The target was a DUF7793 domain-containing protein from Cryomorphaceae.

Target sequence: MTEKKLDLGNCTLEALEWDVVELHINPEQILQPDDVRKIFDEIHKKFPKGKTLMVTAGDKATLSPEARELASSEDITHQILADAIVTEHYSHQMSSNFFVRYNQPYRPTKLFKTIEEAKDWLKSYAAE

Starting minibinder sequence: SAAEESAAIKNLVEETLKEMLQGYKDGENDMSLDEVKMVLDDMESMVKKKLTPEDLAAVREMMATTLEQIAAVKAARQ

Predicted structure:
């Protein structure tokens, strides 16, 4: 099954160009481990061409610590090669910078201030 | 070791807190105090179970001090 956009209620998944899948976390949502499992399960089932993940978030959206550990783990996906985290909000940037240093994600993970920069970085993974 | 891991995590928290405060002093960071508390709570939640009781207490004290320092910087700019 292949989808262009999927609404999961607390977040959305969307297929973009260059085999990028965007995860947008709705405002004020706190994703839990079960949400992360559902997200990657749906990516595998409905976005099988997706090679990379771009994460955007509404105001005050976040993941619980356990959800962040799971999302960064090897076991959660063998499909997604890299993650780009896009945030204009300084609070999200500080939390995400700490997350990257502390958790040392299994996949290459980078923070960007703009969607354009994130897409440019992720394009390199599509040529593979 | 557990003690070495705890100390390394405490140092990472300290570095992050210093960066946060410096962002305020430089004018690049304008988070509200509520947003600062959210970030501090988030960091504590990630690390608390891997810290020794002594290092957890130190981290909590550093966070309280940082919040006071940020409040002082914001007050000085009003």

All the complexes described here were computer models, and the binding outcomes were predicted from them, not measured.

## Step 1: Met38Phe

The first substitution, Met38Phe, put an aromatic ring in place of a flexible side chain on the binder's second helix. Met38 had no assignable contacts, because the starting design, the initial baseline, could not be placed reliably on the target. The variant scored level with it. Its position remained uncertain too, and the substitution was dropped.

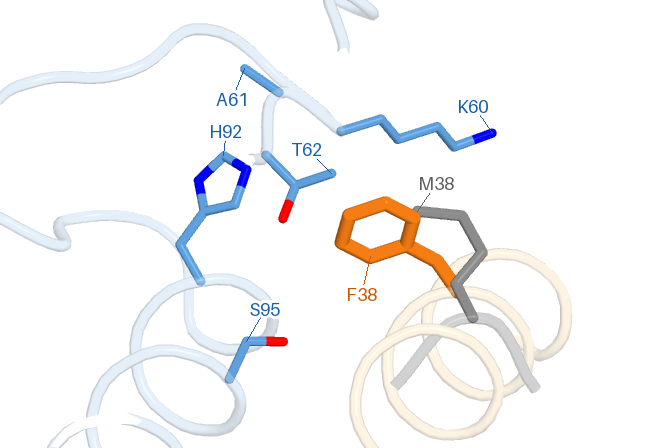
Met38Phe with target Thr62, His92 and Ser95, showing the old side chain in gray, the new one in orange and target residues in blue. Throughout, dashed lines are the polar contacts of just the one model drawn; the discussion ignores those that don't recur across predictions.

## Step 2: Ser45Ala and Val47Thr

Ser45Ala removed a hydroxyl from the second helix and Val47Thr added one; neither original residue had a known partner. The prediction came out about even, and the baseline stayed. Ala45 made no consistent contact, while Thr47 lay against the target's Phe98 and Tyr102, a contact that brought no evident gain.

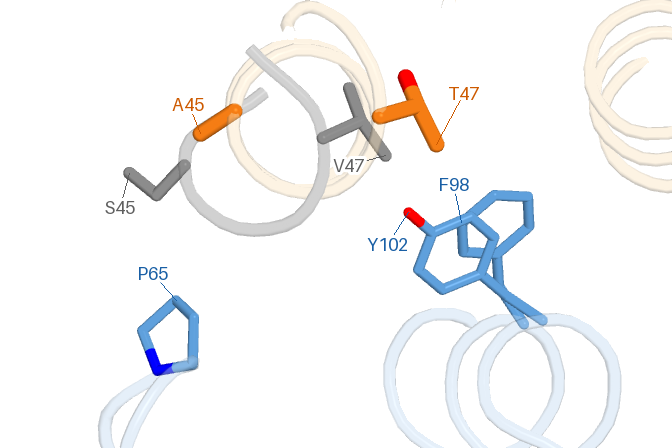
Ser45Ala and Val47Thr with target Pro65, Phe98 and Tyr102.

## Step 3: Lys50Pro

Lys50Pro replaced a lysine late in the second helix, whose contacts were likewise undefined. This design scored neither above nor below the baseline and was not kept. Proline tends to interrupt helices, but with the complex still unsettled, any local effect could not be read.

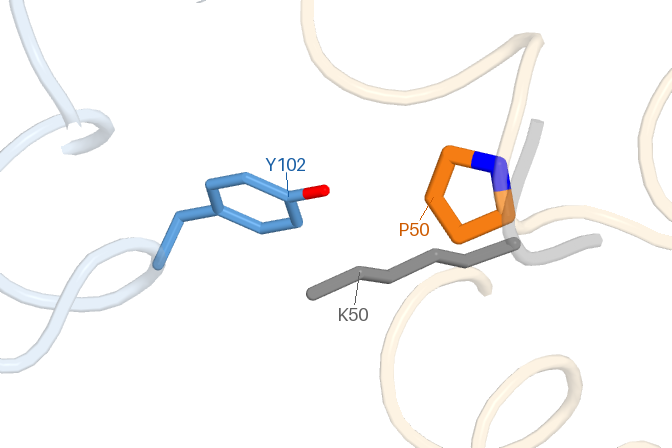
Lys50Pro with target Tyr102.

## Step 4: Leu12Phe and Val47Thr

Leu12Phe enlarged a hydrophobic side chain on the first helix, and Val47Thr accompanied it. Neither old residue had established contacts. The pair came out behind in the prediction and was discarded. No dependable binding arrangement emerged, so contacts could not explain the loss.

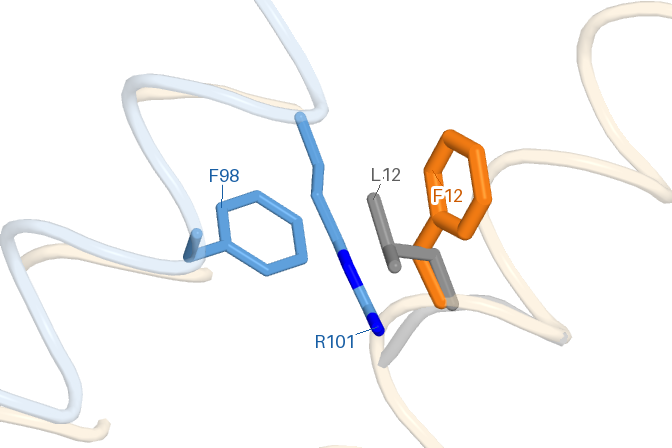
Leu12Phe with target Phe98 and Arg101, the old binder laid onto the new pose.

## Step 5: Glu19Lys and Met31Gly

Glu19Lys reversed a charge on the first helix, and Met31Gly removed a side chain from the loop between the first two helices. The original partners of both were unknown. The variant roughly tied with the baseline, which remained in place. Gly31 had no lasting contact, and Lys19 sat near the target's Arg101, an unfavorable meeting of positive charges. A baseline so poorly placed may have had little to lose.

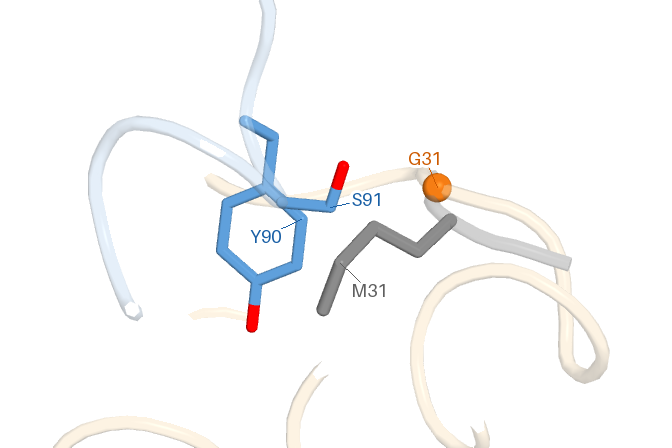
Met31Gly with target Tyr90 and Ser91.

## Step 6: Val47Thr

Val47Thr was next tried alone, exchanging the still unplaced valine for a polar residue of similar shape. The prediction was essentially unchanged, and valine stayed. Thr47 again rested on the target's Phe98 and Tyr102. Its neutrality pointed to Leu12Phe as the likelier source of the loss in step 4.

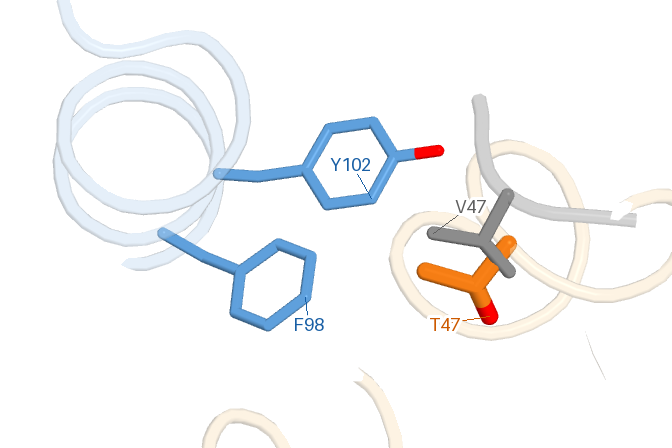
Val47Thr with target Phe98 and Tyr102.

## Step 7: Thr16His and Ser45Asp

Thr16His put an imidazole ring on the first helix, and Ser45Asp put a negative charge on the second, both at sites without defined contacts. Together they scored on a par with the baseline. The binder still found no settled orientation, and neither was retained.

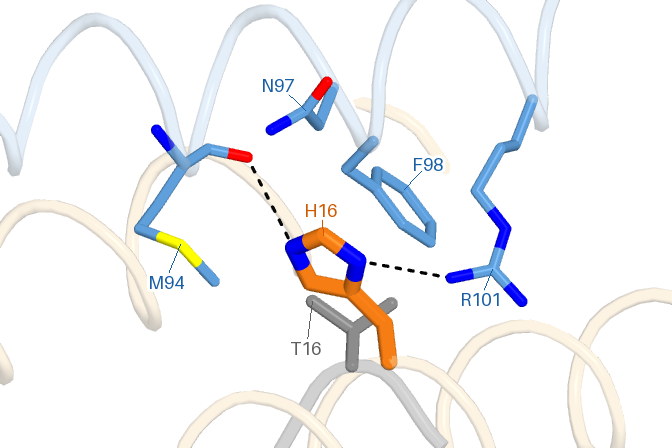
Thr16His with target Met94, Asn97, Phe98 and Arg101.

## Step 8: Val13Phe

Val13Phe enlarged another first-helix residue with no identified partner. It came out neither ahead nor behind in the prediction and was set aside. As in step 1, an added aromatic ring did not suffice to fix the binder in place.

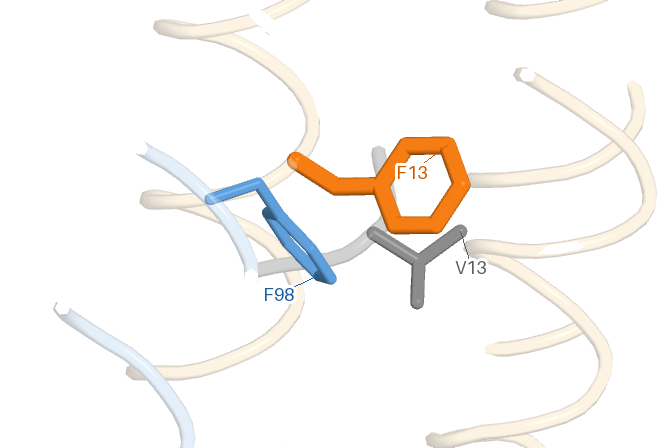
Val13Phe with target Phe98.

## Step 9: Val39Tyr and Met46Glu

Val39Tyr and Met46Glu replaced two hydrophobic residues of the second helix, neither with known contacts. The design scored above the baseline and took its place.

The modeled complex was now well defined. Tyr39 packed against the target's Met94 and Ser95 and hydrogen-bonded to the Met94 backbone. Glu46 formed a salt bridge with the target's Arg68, lay against Pro65, Phe99 and Tyr102, and made a backbone hydrogen bond with Tyr102. Such directional interactions probably helped select one orientation, although this step could not divide the credit.

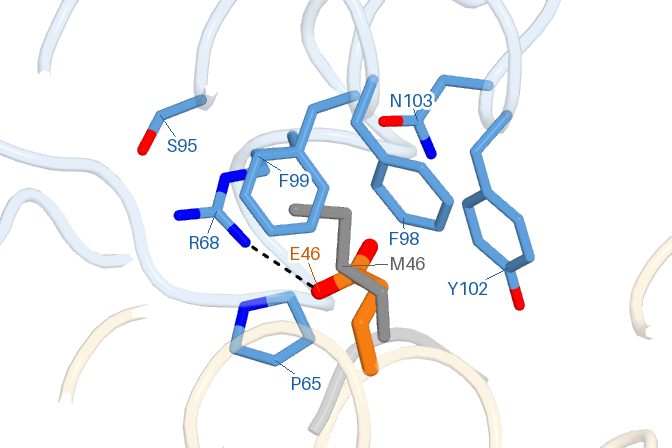
Met46Glu with target Pro65, Arg68, Phe99, Tyr102 and Asn103.

## Step 10: Thr16Val

The binder's Thr16 packed against the target's Phe98, and Thr16Val exchanged its hydroxyl for a methyl group. The result scored level with the new baseline and was not adopted. Val16 touched the same ring, suggesting that either small branched side chain could serve.

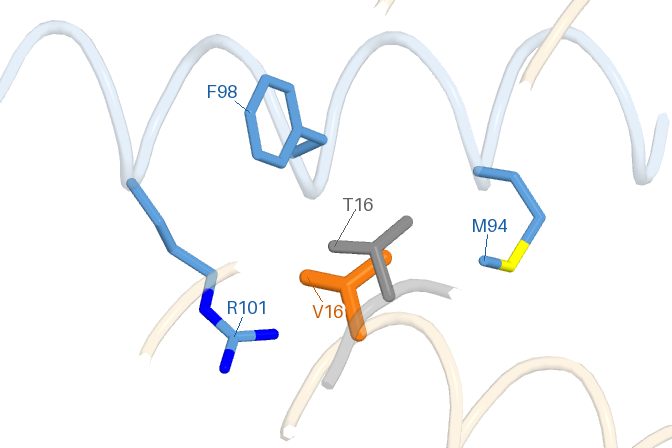
Thr16Val with target Met94, Phe98 and Arg101.

## Step 11: Glu19Leu

Glu19Leu removed the carboxylate through which the binder's Glu19 formed a salt bridge with the target's Arg101. The variant came out behind in the prediction, so glutamate stayed. Leu19 only grazed the target's Tyr90 and Asn97, apparently a poor return for the lost charge pair. Lysine had been tolerated here in step 5, but on a baseline with no defined interface to disrupt.

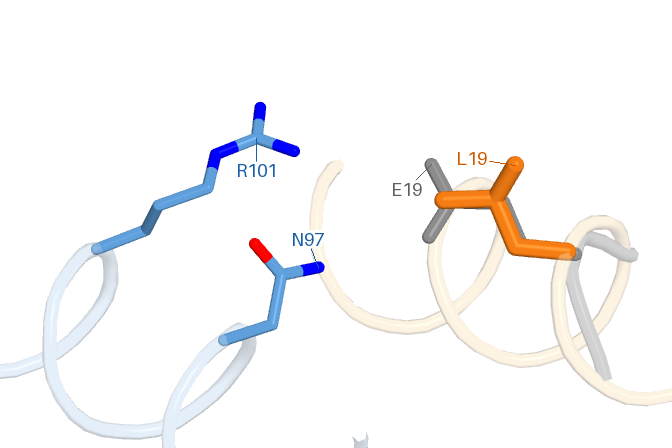
Glu19Leu with target Asn97 and Arg101.

## Step 12: Glu15Asn and Glu46Met

Glu15Asn and Glu46Met each removed a negative charge from the binder. Glu15 had paired with the target's Arg101, while Glu46 had paired with Arg68 and contacted Pro65, Phe99 and Tyr102. This design scored below the baseline and was rejected. Its placement became uncertain, consistent with the salt bridges helping to anchor the helices, though their separate contributions were unresolved.

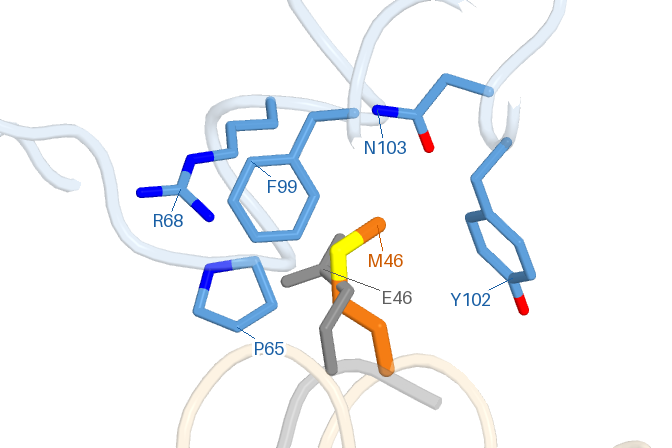
Glu46Met with target Pro65, Arg68, Phe99 and Tyr102.

## Step 13: Leu12Ile and Met31Ser

Leu12Ile altered a binder residue nestled against the target's Phe98, Arg101 and Tyr102, while Met31Ser shortened the loop residue lying on the target's Tyr90 and Ser91. The pair came out far behind in the prediction and was abandoned. The complex lost its defined arrangement. Isoleucine branches closer to the backbone than leucine and may have fitted the aromatic patch poorly, while serine lacks methionine's nonpolar reach. Either or both could have been responsible.

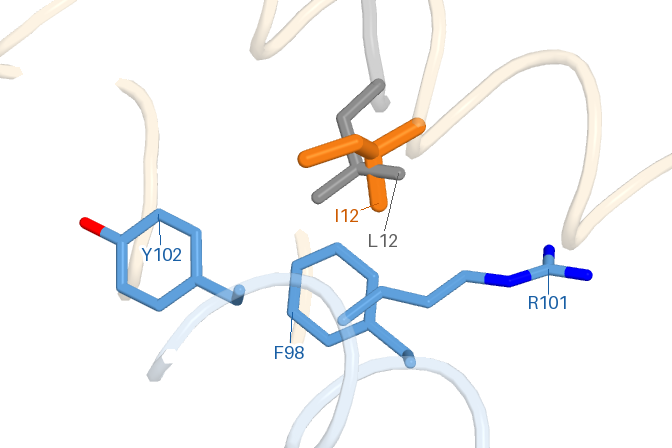
Leu12Ile with target Phe98, Arg101 and Tyr102.

## Step 14: Ala3Glu, Thr16Val and Tyr39Val

Ala3Glu, Thr16Val and Tyr39Val were made together. The binder's Ala3 had no persistent target contact, Thr16 touched the target's Phe98, and Tyr39 packed on Met94 and Ser95 with its hydrogen bond to the Met94 backbone. The combination scored above the baseline, and all three were carried forward.

Glu3 remained without a steady partner, Val16 kept the Phe98 contact, and Val39 lay against the target's Ser91. Elsewhere, the binder's Glu46 gained contact with Phe98, while its Asp42 lost a salt bridge to the target's Arg68. The smaller residue at 39 may have let the helix settle differently, but no single substitution could be credited. Tyrosine was evidently dispensable, which favored Glu46 as the lasting contribution of step 9.

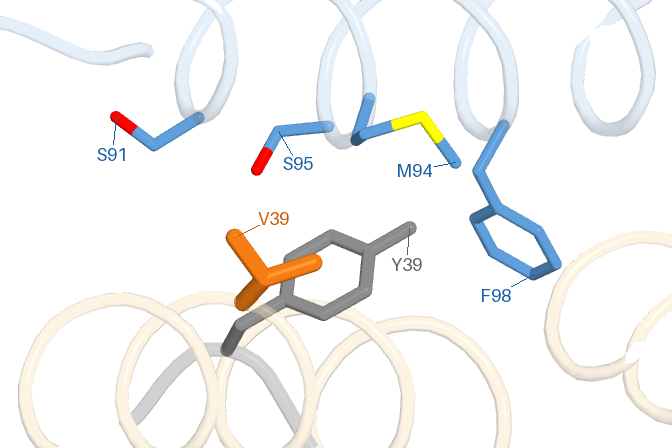
Tyr39Val with target Ser91, Met94, Ser95 and Phe98.

## Step 15: Val39Phe

Val39Phe brought a ring back to the site where valine touched the target's Ser91. The prediction was about even, and valine remained. Phe39 reached the target's Met94, Ser95 and Phe98, but the binder's Val13 and Glu46 both lost contact with Phe98. Packing gained in one place seemed to be surrendered in others.

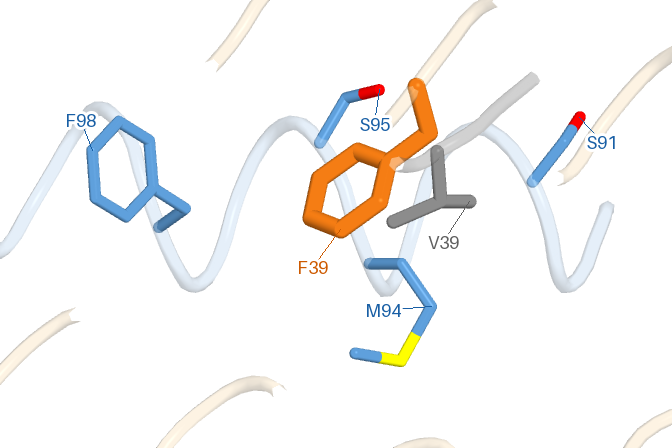
Val39Phe with target Ser91, Met94, Ser95 and Phe98.

## Step 16: Ser45Ile

The binder's Ser45 only brushed the target's Pro65, and Ser45Ile gave it a larger, nonpolar side chain. This variant came out ahead in the prediction and became the baseline. Ile45 packed against the proline ring, probably covering hydrophobic surface that serine left exposed. Alanine and aspartate, tried earlier in pairs on the starting design, offered no comparable nonpolar bulk and had brought no gain.

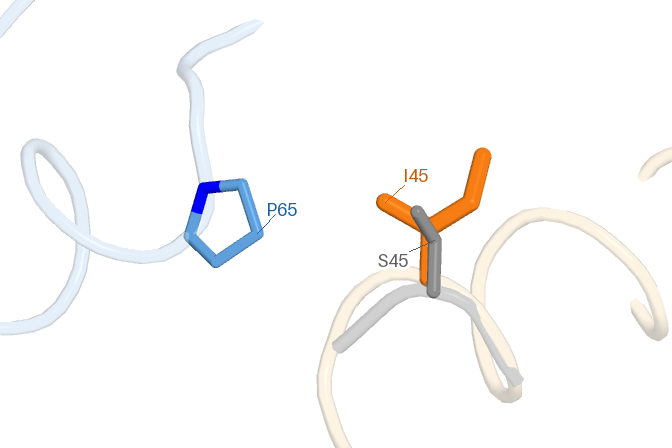
Ser45Ile with target Pro65.

## Step 17: Ile9Leu and Leu12Met

Ile9Leu and Leu12Met reshaped neighboring turns of the first helix. Ile9 had rested on the target's Tyr102, and Leu12 on Phe98, Arg101 and Tyr102. The design scored far below the baseline and was discarded. It no longer had a reliable position on the target, although both replacements were hydrophobic, suggesting that this patch demanded a particular shape. Every variant lacking Leu12 had fallen behind, but each had also carried a second substitution.

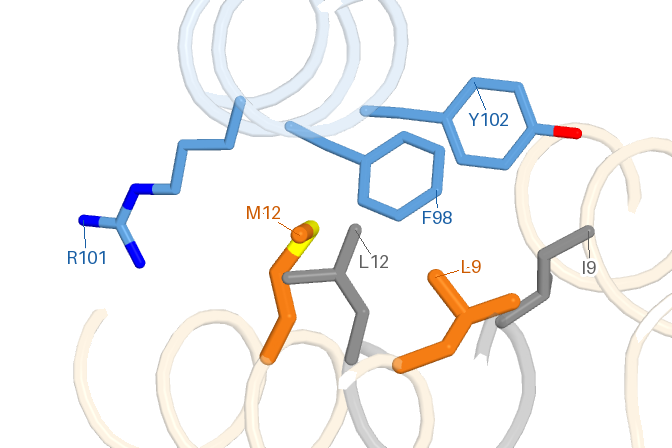
Ile9Leu and Leu12Met with target Phe98, Arg101 and Tyr102.

## Step 18: Tyr24Ile

Tyr24Ile replaced a first-helix residue that had no consistent contact with the target. The variant scored above the baseline and was adopted. Ile24 had no such contact either, so the interface did not explain the gain; an effect on the binder's own packing was one possibility.

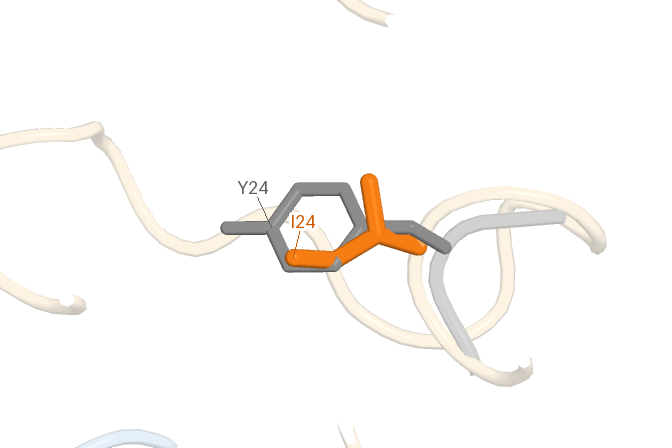
Tyr24Ile, with no target residue close enough to be drawn.

## Step 19: Val13Ile

Val13Ile lengthened a binder side chain that lay against the target's Phe98. It finished level with the baseline in the prediction, and valine was retained. Ile13 met the same ring, with no apparent benefit from its extra carbon.

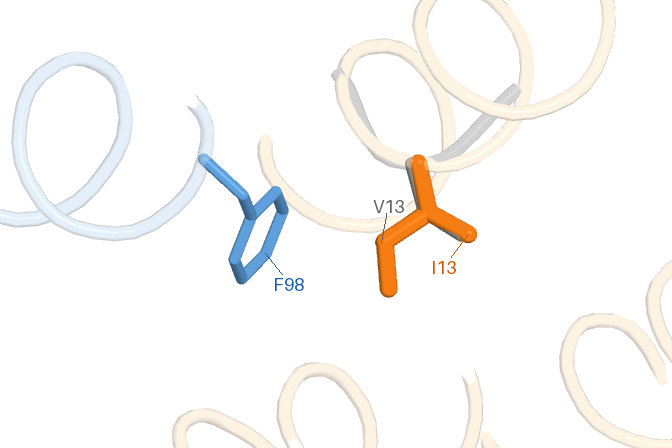
Val13Ile with target Phe98.

## The resulting design

The best design was the baseline set in step 18, which differed from the start by Ala3Glu, Thr16Val, Tyr24Ile, Ser45Ile and Met46Glu. It came out far ahead of the starting design in the prediction, with a confidently modeled interface.

Final sequence: SAEEESAAIKNLVEEVLKEMLQGIKDGENDMSLDEVKMVLDDMEIEVKKKLTPEDLAAVREMMATTLEQIAAVKAARQ

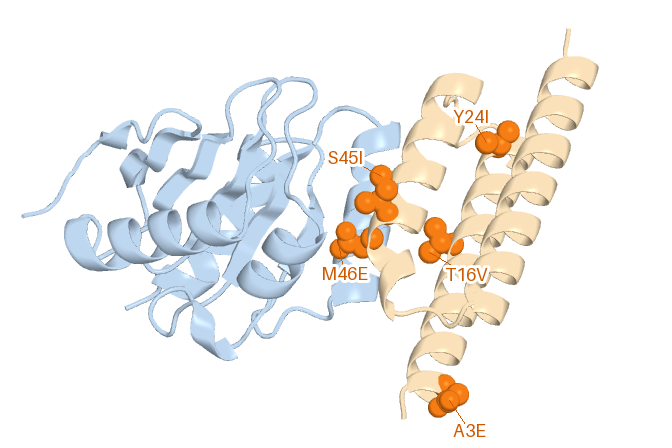
The whole final complex, with the target in pale blue, the binder in pale orange and side chains that differ from the start as orange spheres.

## What the predictions favored

The predictions favored aliphatic side chains around the target's Phe98 and Tyr102, supplied by the binder's Ile9, Leu12, Val13, Val16, Met43 and Val47. Leu12 appeared the least open to replacement, whereas positions 13, 16 and 47 tolerated conservative changes. The binder's Met20, Met31 and Val39 extended the packing over the target's Met94, with Met31 also covering Tyr90 and Ser91. Nonpolar bulk at position 45 suited the target's Pro65.

Around this core, the models favored complementary charges. The binder's Glu15 and Glu19 paired with the target's Arg101, and Glu46 paired with Arg68 while hydrogen-bonding to Asn103. The binder's Lys49 and Lys50 met the target's Glu66 and Glu69, and its Asp42 hydrogen-bonded to Ser95, although the value of these contacts was not isolated.

The changes to avoid, as far as the predictions went, were removing the acids that faced the target's arginines and reshaping the packing around binder position 12. Added aromatic bulk offered no lasting advantage.